Q: An arginine on a strand of the archaeal sulfur reduction protein DsrE faces all three CDR loops of a nanobody. What surrounds it?

The target is: MFKEDLCLRKTLTIILYRGPYASQRVDVGLAIAEKALERGYGVNIFLYMDAVHAPKKGQMPRYFPNVGEKLRALAEKGARIRACSRCAAARGYVEEDAKDGVYPTSQYVDGVAIVNLRELGDWIKLSDKVIVI

The starting binder is: QWQLVESGGGLVQAGGSLRLSCTASGFYFWFYDFGWYRQTAGNEREWVALIVNNTRIVYADSVKGRFTISRDNAKNTVYLQMNSLKPEDTAVYYCTAIYPYYYGTVKEYWGQGTPVTVSS

Backbone model:
Amino acid sequence: MFKEDLCLRKTLTIILYRGPYASQRVDVGLAIAEKALERGYGVNIFLYMDAVHAPKKGQMPRYFPNVGEKLRALAEKGARIRACSRCAAARGYVEEDAKDGVYPTSQYVDGVAIVNLRELGDWIKLSDKVIVI
Amino acid sequence: QWQLVESGGGLVQAGGSLRLSCTASGFYFWFYDFGWYRQTAGNEREWVALIVNNTRIVYADSVKGRFTISRDNAKNTVYLQMNSLKPEDTAVYYCTAIYPYYYGTVKEYWGQGTPVTVSS
């Protein structure tokens, strides 16, 4: 009863498919996510295609905001961040078979999970707004 | 595989405080939402507190202002600070880990429970 209503707030899902540091699309997507969290929205960020590089550990950009640390910070603020398993596997991020629907990796900052693309379908159905950047 | 272990329960006088802990292993801790439920002598479990999306906290009306849920992602631990305890708070307290939106459903994992008795 009550736990079925846990997610009563409006939800925004942001789908990112461009890699970090190749354009400012990831930066814009993350800025939108931060503002939406500040306004009390639920925020989902789905990383598709080259965007699966965004949460990689050890990024040391000299002249760019650190996208990996931004993602970790957004997760701490309540964003749910997931990466497509097929995209991540193709790029070397999947290290083990899935455990309870999550593919373990040591290569991502905390707060980001690799999952099956089917979970994006759930996010789309349950979100009030979906944007692709 | 998954394991949730509660601790910190016990006997306390009315007006007293207890801090419950729940340590998770085998989970991607930061991925899950967490909550506390309790089961009283009436044999119905009721939710007490939930922490959703790492930041959104919801309390049952009966515990608002007295109980505080928190999580420490570095220690894979969820806490329930219980202040101003009343005899009505006597129950077995359960930690839960919640995976929302798994194939259109909610998936829950439960600990073994820790008993709390509040005496008059």

A: That is target R80, numbering each chain sequentially rather than by an antibody scheme. The site also includes the target's hydrophobic F2, L6, V102, W123 and L126 and acidic D100, E119 and D122. All structures and binding effects here are computed, with none tested experimentally. Each variant is built on and compared with the reference, the best design so far.

Q: Binder G26 has no steady contact, and Y28 rests on target V102 and P104. What do G26->Y and Y28->F do?

A: Predicted binding is about unchanged, so the start remains the reference. F28 keeps the same partners and Y26 reaches target K99 and D100, perhaps offset by binder N54 losing a hydrogen bond.

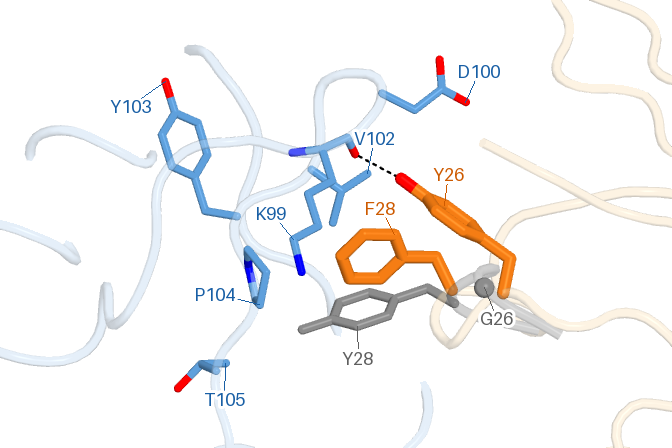
G26->Y and Y28->F near target K99, D100, V102 and P104, with old side chains gray, new ones orange and target residues blue. In every panel, a dashed line is a polar contact in that particular model; the description keeps to bonds found in a majority of the models.

Q: What about F31->V with T55->V? F31 lies against target R82, V102, A113 and V115, and T55 against target K77.

A: The modelled interface improves greatly, and this becomes the reference. V31 touches only target R82, while V55 keeps target K77. A smaller residue 31 may let CDR1 settle better, though neither substitution is tested alone.

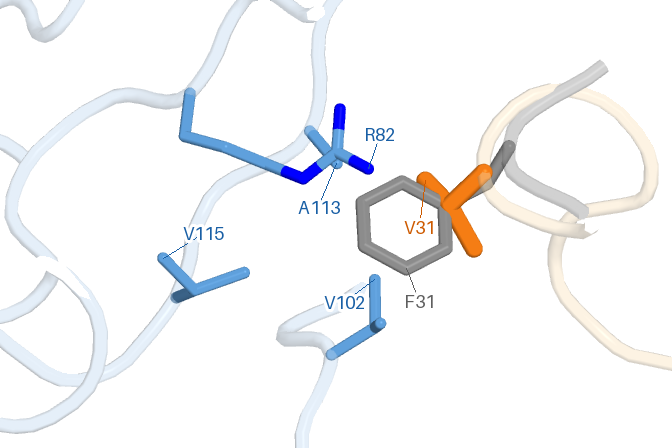
F31->V beside target R82, V102, A113 and V115.

Q: In CDR3, Y103 touches target R118 and hydrogen-bonds through its backbone to target D122, while E108 has no steady partner. How do Y103->F and E108->I fare?

A: The calculation disfavors them. F103 only grazes target D122, and I108 finds no partner. Losing the tyrosine's contacts may be the cost.

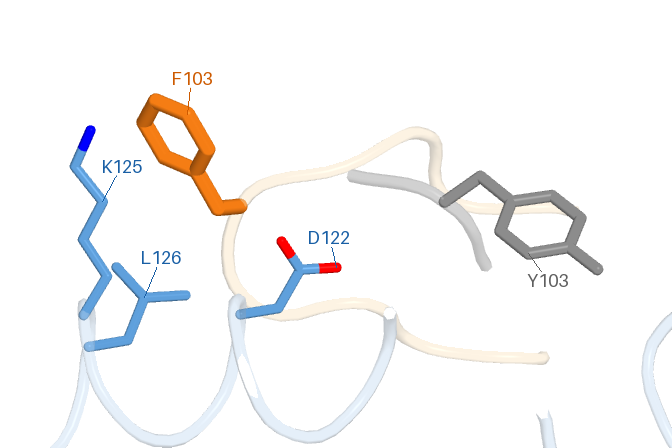
Y103->F, with the old binder overlaid on the new pose, near target D122, K125 and L126.

Q: And W30->V with G104->Y? W30 covers target A75, E76, D110 and G111, and the G104 backbone bonds to target D122.

A: The modelled interaction gets much weaker. The pose shifts, V30 retains only target G111, and binder positions 103 and 104 both lose their bonds to target D122. Either substitution could be responsible.

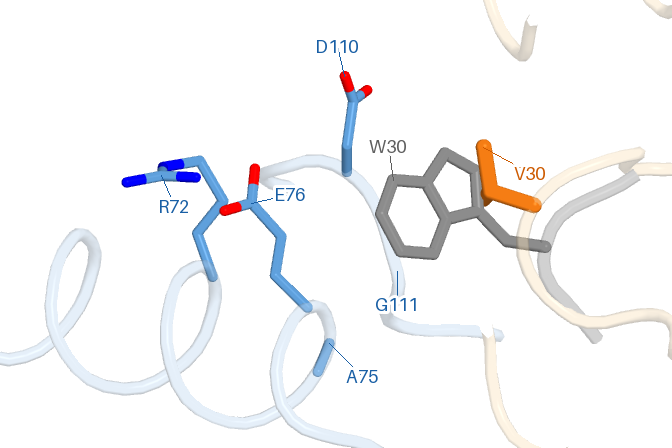
W30->V near target A75, E76, D110 and G111.

Q: Binder N53 touches target G78 and hydrogen-bonds to target R80, while Y99 bonds to target E119. What follows from N53->G and Y99->R?

A: This is a far poorer predicted binder. R99 forms a salt bridge with target E119 and bonds to the target D100 backbone, but G53 loses contact and the pose moves. Glycine may remove a CDR2 anchor.

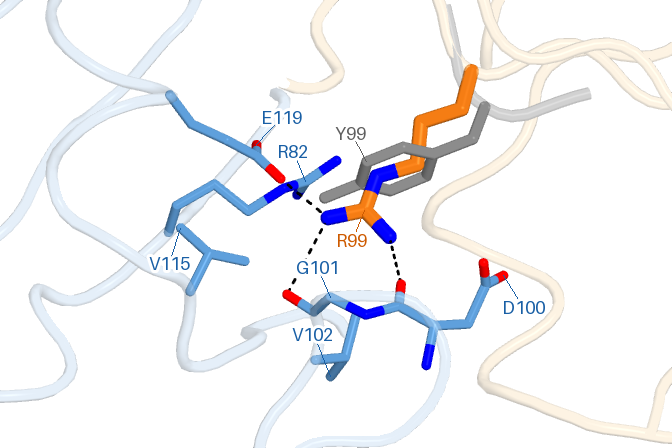
Y99->R among target R82, D100 and E119.

Q: Binder D33 forms a salt bridge with target R80. What does D33->E do?

A: It is predicted to diminish binding sharply. The bridge survives, but binder N53 no longer lies against target R80, and N54 loses its bond to the target E76 backbone. The extra methylene may disturb the neighbouring CDR2 fit.

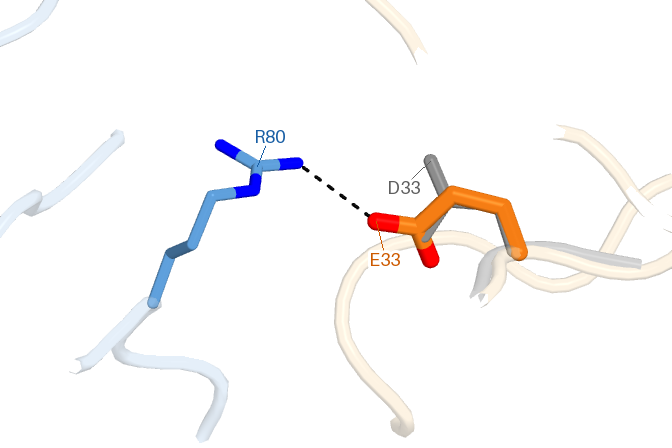
D33->E beside target R80.

Q: How does W30->S fare alone, replacing the ring that spans target A75, E76, D110 and G111?

A: The modelled interface deteriorates badly. S30 hydrogen-bonds to the target G111 backbone, but the broad packing is gone. Like valine, serine seems too small to cover this surface.

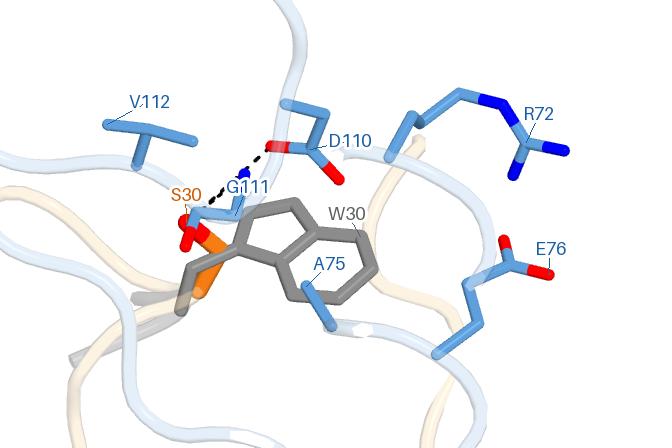
W30->S near target A75, E76, D110 and G111.

Q: What if D33->W puts an aromatic ring in place of the acid paired with target R80?

A: The calculation strongly disfavors it. W33 meets target F2 instead, and binder N53 lets go of target G78 and R80. Hydrophobic contact apparently cannot replace that polar network.

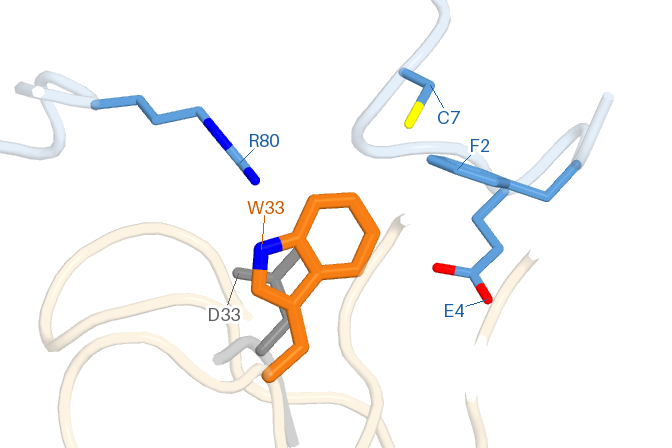
D33->W with target F2 and R80.

Q: Binder Y101 sits on target W123 and L126, and Y109 touches and hydrogen-bonds to target D100. What about Y101->F and Y109->H?

A: The modelled interaction gets weaker. F101 adds target R80 and E119 as neighbours, while H109 keeps only the hydrogen bond. Binder Y103 also loses its bond to target D122, so the losses may outweigh the added packing.

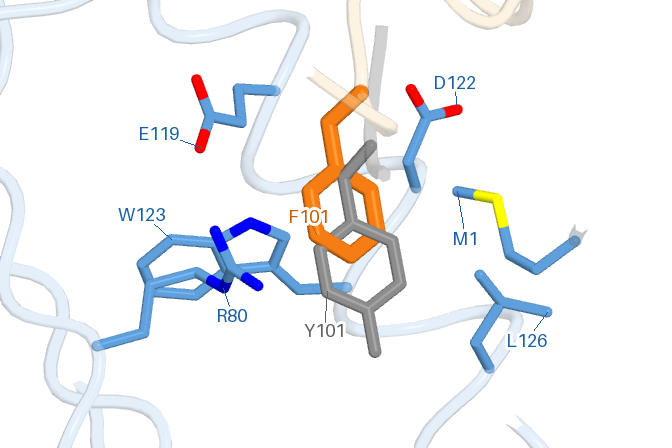
Y101->F among target R80, E119, W123 and L126.

Q: And Y99->R alone, at the tyrosine bonded to target E119?

A: It is predicted to boost binding and joins the reference. R99 again pairs with target E119 and bonds to the target D100 backbone, so a positive charge seems to suit this acidic spot. That points to N53->G as the likely problem in the earlier pair.

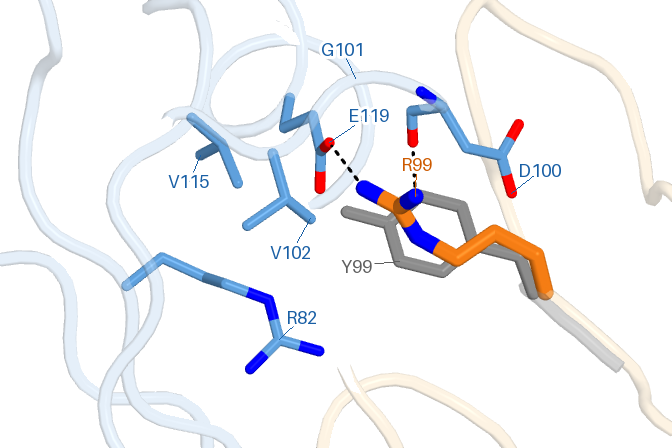
Y99->R with target R82, D100, V102 and E119.

Q: Binder F27 contacts target D100, and V58 contacts target L6. What comes of F27->N and V58->L?

A: A much poorer predicted binder results. N27 has no steady contact, L58 moves to target D5, and binder Y28 loses its bonds to the backbone of target G111 and V112. F27 may help hold its neighbour in place.

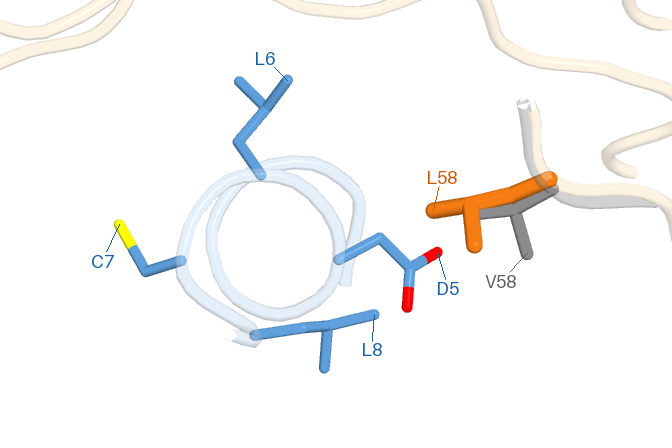
V58->L near target D5 and L6.

Q: With binder R99 present, how does D33->W fare at the salt bridge to target R80?

A: Again the modelled interface deteriorates greatly. W33 now lies against target K3 and L6, and binder N53 loses its bond to target R80. All the position 33 variants disturb N53, suggesting the two work together.

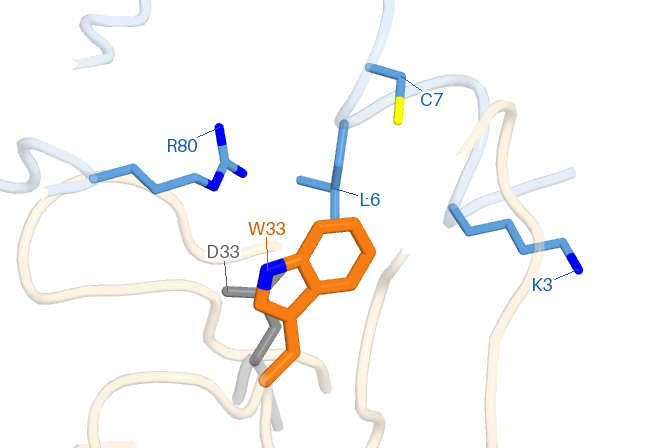
D33->W with target K3, L6 and R80.

Q: What about F27->N with Y28->H? F27 touches target D100, while Y28 rests on target V102, V112 and A113 and bonds to the target backbone at G111 and V112.

A: The pair is heavily disfavored by the calculation. N27 just brushes target P104, and H28 keeps target V102 but bonds to the target K99 backbone instead. Both variants with N27 lose the position 28 bonds to target G111 and V112, a plausible shared cause.

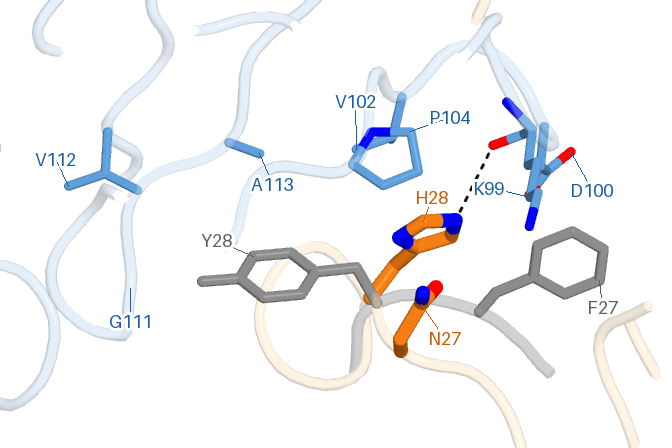
F27->N and Y28->H near target K99, D100, V102, G111 and V112.

Q: Binder G104 offers only its backbone bond to target D122, and V106 has no steady contact. What do G104->L and V106->Y do?

A: The modelled interaction gets stronger, and both carry forward. L104 keeps the bond and nestles against target D122, K125 and L126, Y106 reaches target K3, and binder Y101 gains a hydrogen bond to target N44. Wider CDR3 coverage probably helps, though the credit cannot be divided.

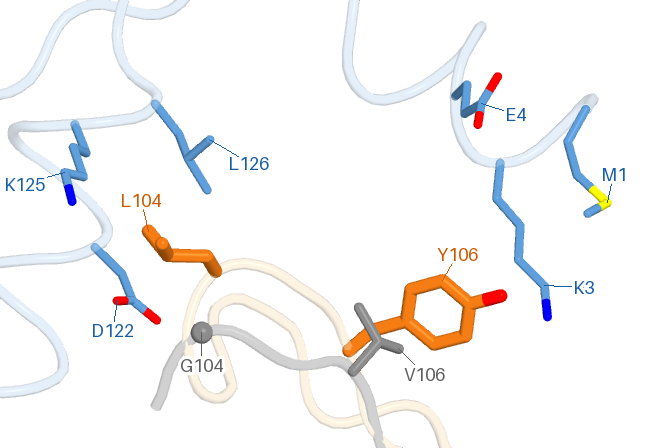
G104->L and V106->Y near target K3, D122, K125 and L126.

Q: Besides that bond, Y101 now touches target R80, D122, W123 and L126, with Y106 on target K3. How do Y101->M and Y106->Q compare?

A: They are predicted to diminish binding. M101 holds only target W123 and L126, and Q106 has no lasting contact. These flexible side chains seem to cover less than the rings.

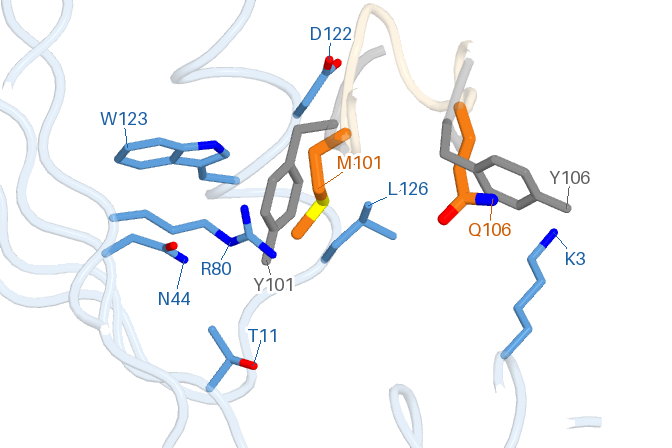
Y101->M and Y106->Q near target K3, N44, W123 and L126.

Q: And Y28->L with R56->F? Y28 bonds to target G111 and V112, while R56 lies against the like-charged target R9.

A: Predicted binding falls steeply. F56 keeps its contact without the charge repulsion, but L28 touches only target V102. Leucine's side chain cannot hydrogen-bond, which probably outweighs any relief.

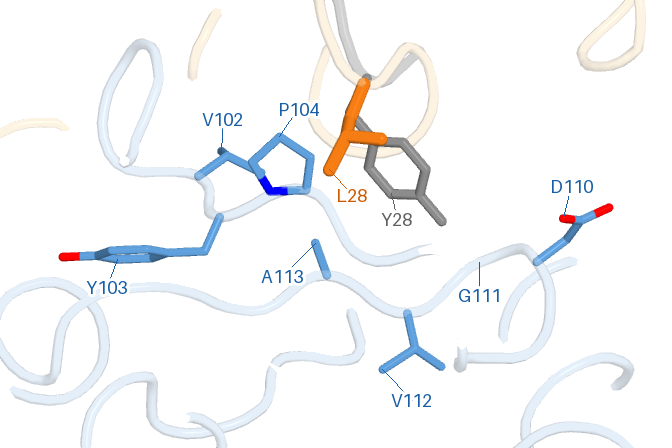
Y28->L beside target V102, G111, V112 and A113.

Q: Binder Y32 hydrogen-bonds to target D100. What does Y32->A change?

A: The modelled interface deteriorates. A32 makes no steady contact, and binder Y101 loses target N44 and R80, so the tyrosine may also brace CDR3.

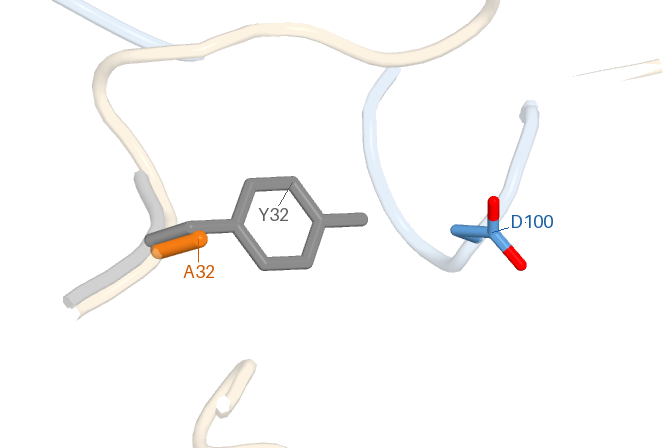
Y32->A beside target D100.

Q: What about R99->Y, reverting the arginine that engages target E119 and D100?

A: The modelled interaction becomes far weaker. Y99 hydrogen-bonds to target E119, but the salt bridge and backbone bond vanish, and binder Y101 loses target N44. Arginine seems preferable despite the nearby positive target R82.

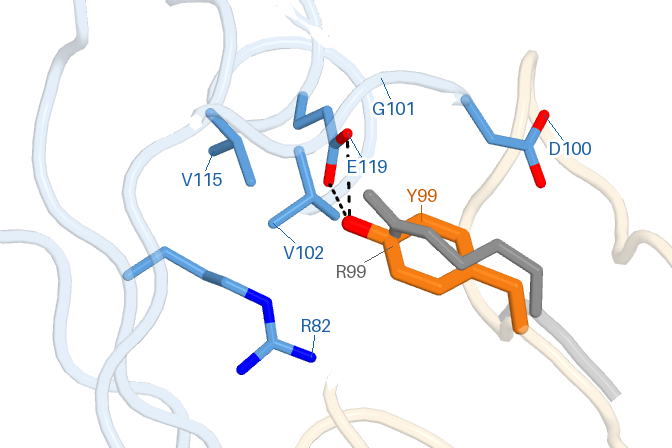
R99->Y among target R82, D100 and E119.

Q: Which design comes out best overall?

A: The one carrying F31->V, T55->V, Y99->R, G104->L and V106->Y. It is a far better predicted binder than the start, with a confidently modelled interface.

Its sequence is: QWQLVESGGGLVQAGGSLRLSCTASGFYFWVYDFGWYRQTAGNEREWVALIVNNVRIVYADSVKGRFTISRDNAKNTVYLQMNSLKPEDTAVYYCTAIRPYYYLTYKEYWGQGTPVTVSS

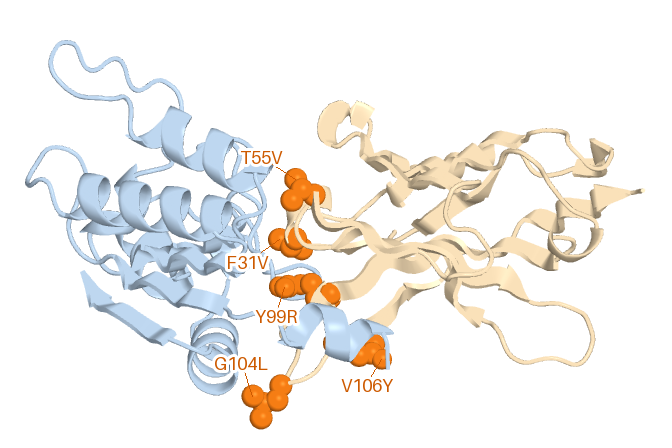
The final complex, with the target pale blue, the binder pale orange and side chains that differ from the start as orange spheres.

Q: What does this target want from a binder?

A: The predictions favor a precise polar fit at target R80, supplied by the binder's short acidic D33 and amide N53, and a positive binder R99 facing target E119. In CDR1 they favor aromatics: Y28 bonding to the target backbone, probably supported by F27, a broad W30, and Y32 reaching target D100. Small hydrophobic valines at binder positions 31 and 55 are favored as a pair.

In CDR3, they favor Y101, Y103 and L104 along the target helix from R118 to L126, with Y106 against target K3, although this evidence comes from paired substitutions. They argue against lengthening binder D33, shrinking W30 or Y32, and giving up the hydrogen bonds of Y28 or N53, even when new contacts appear elsewhere.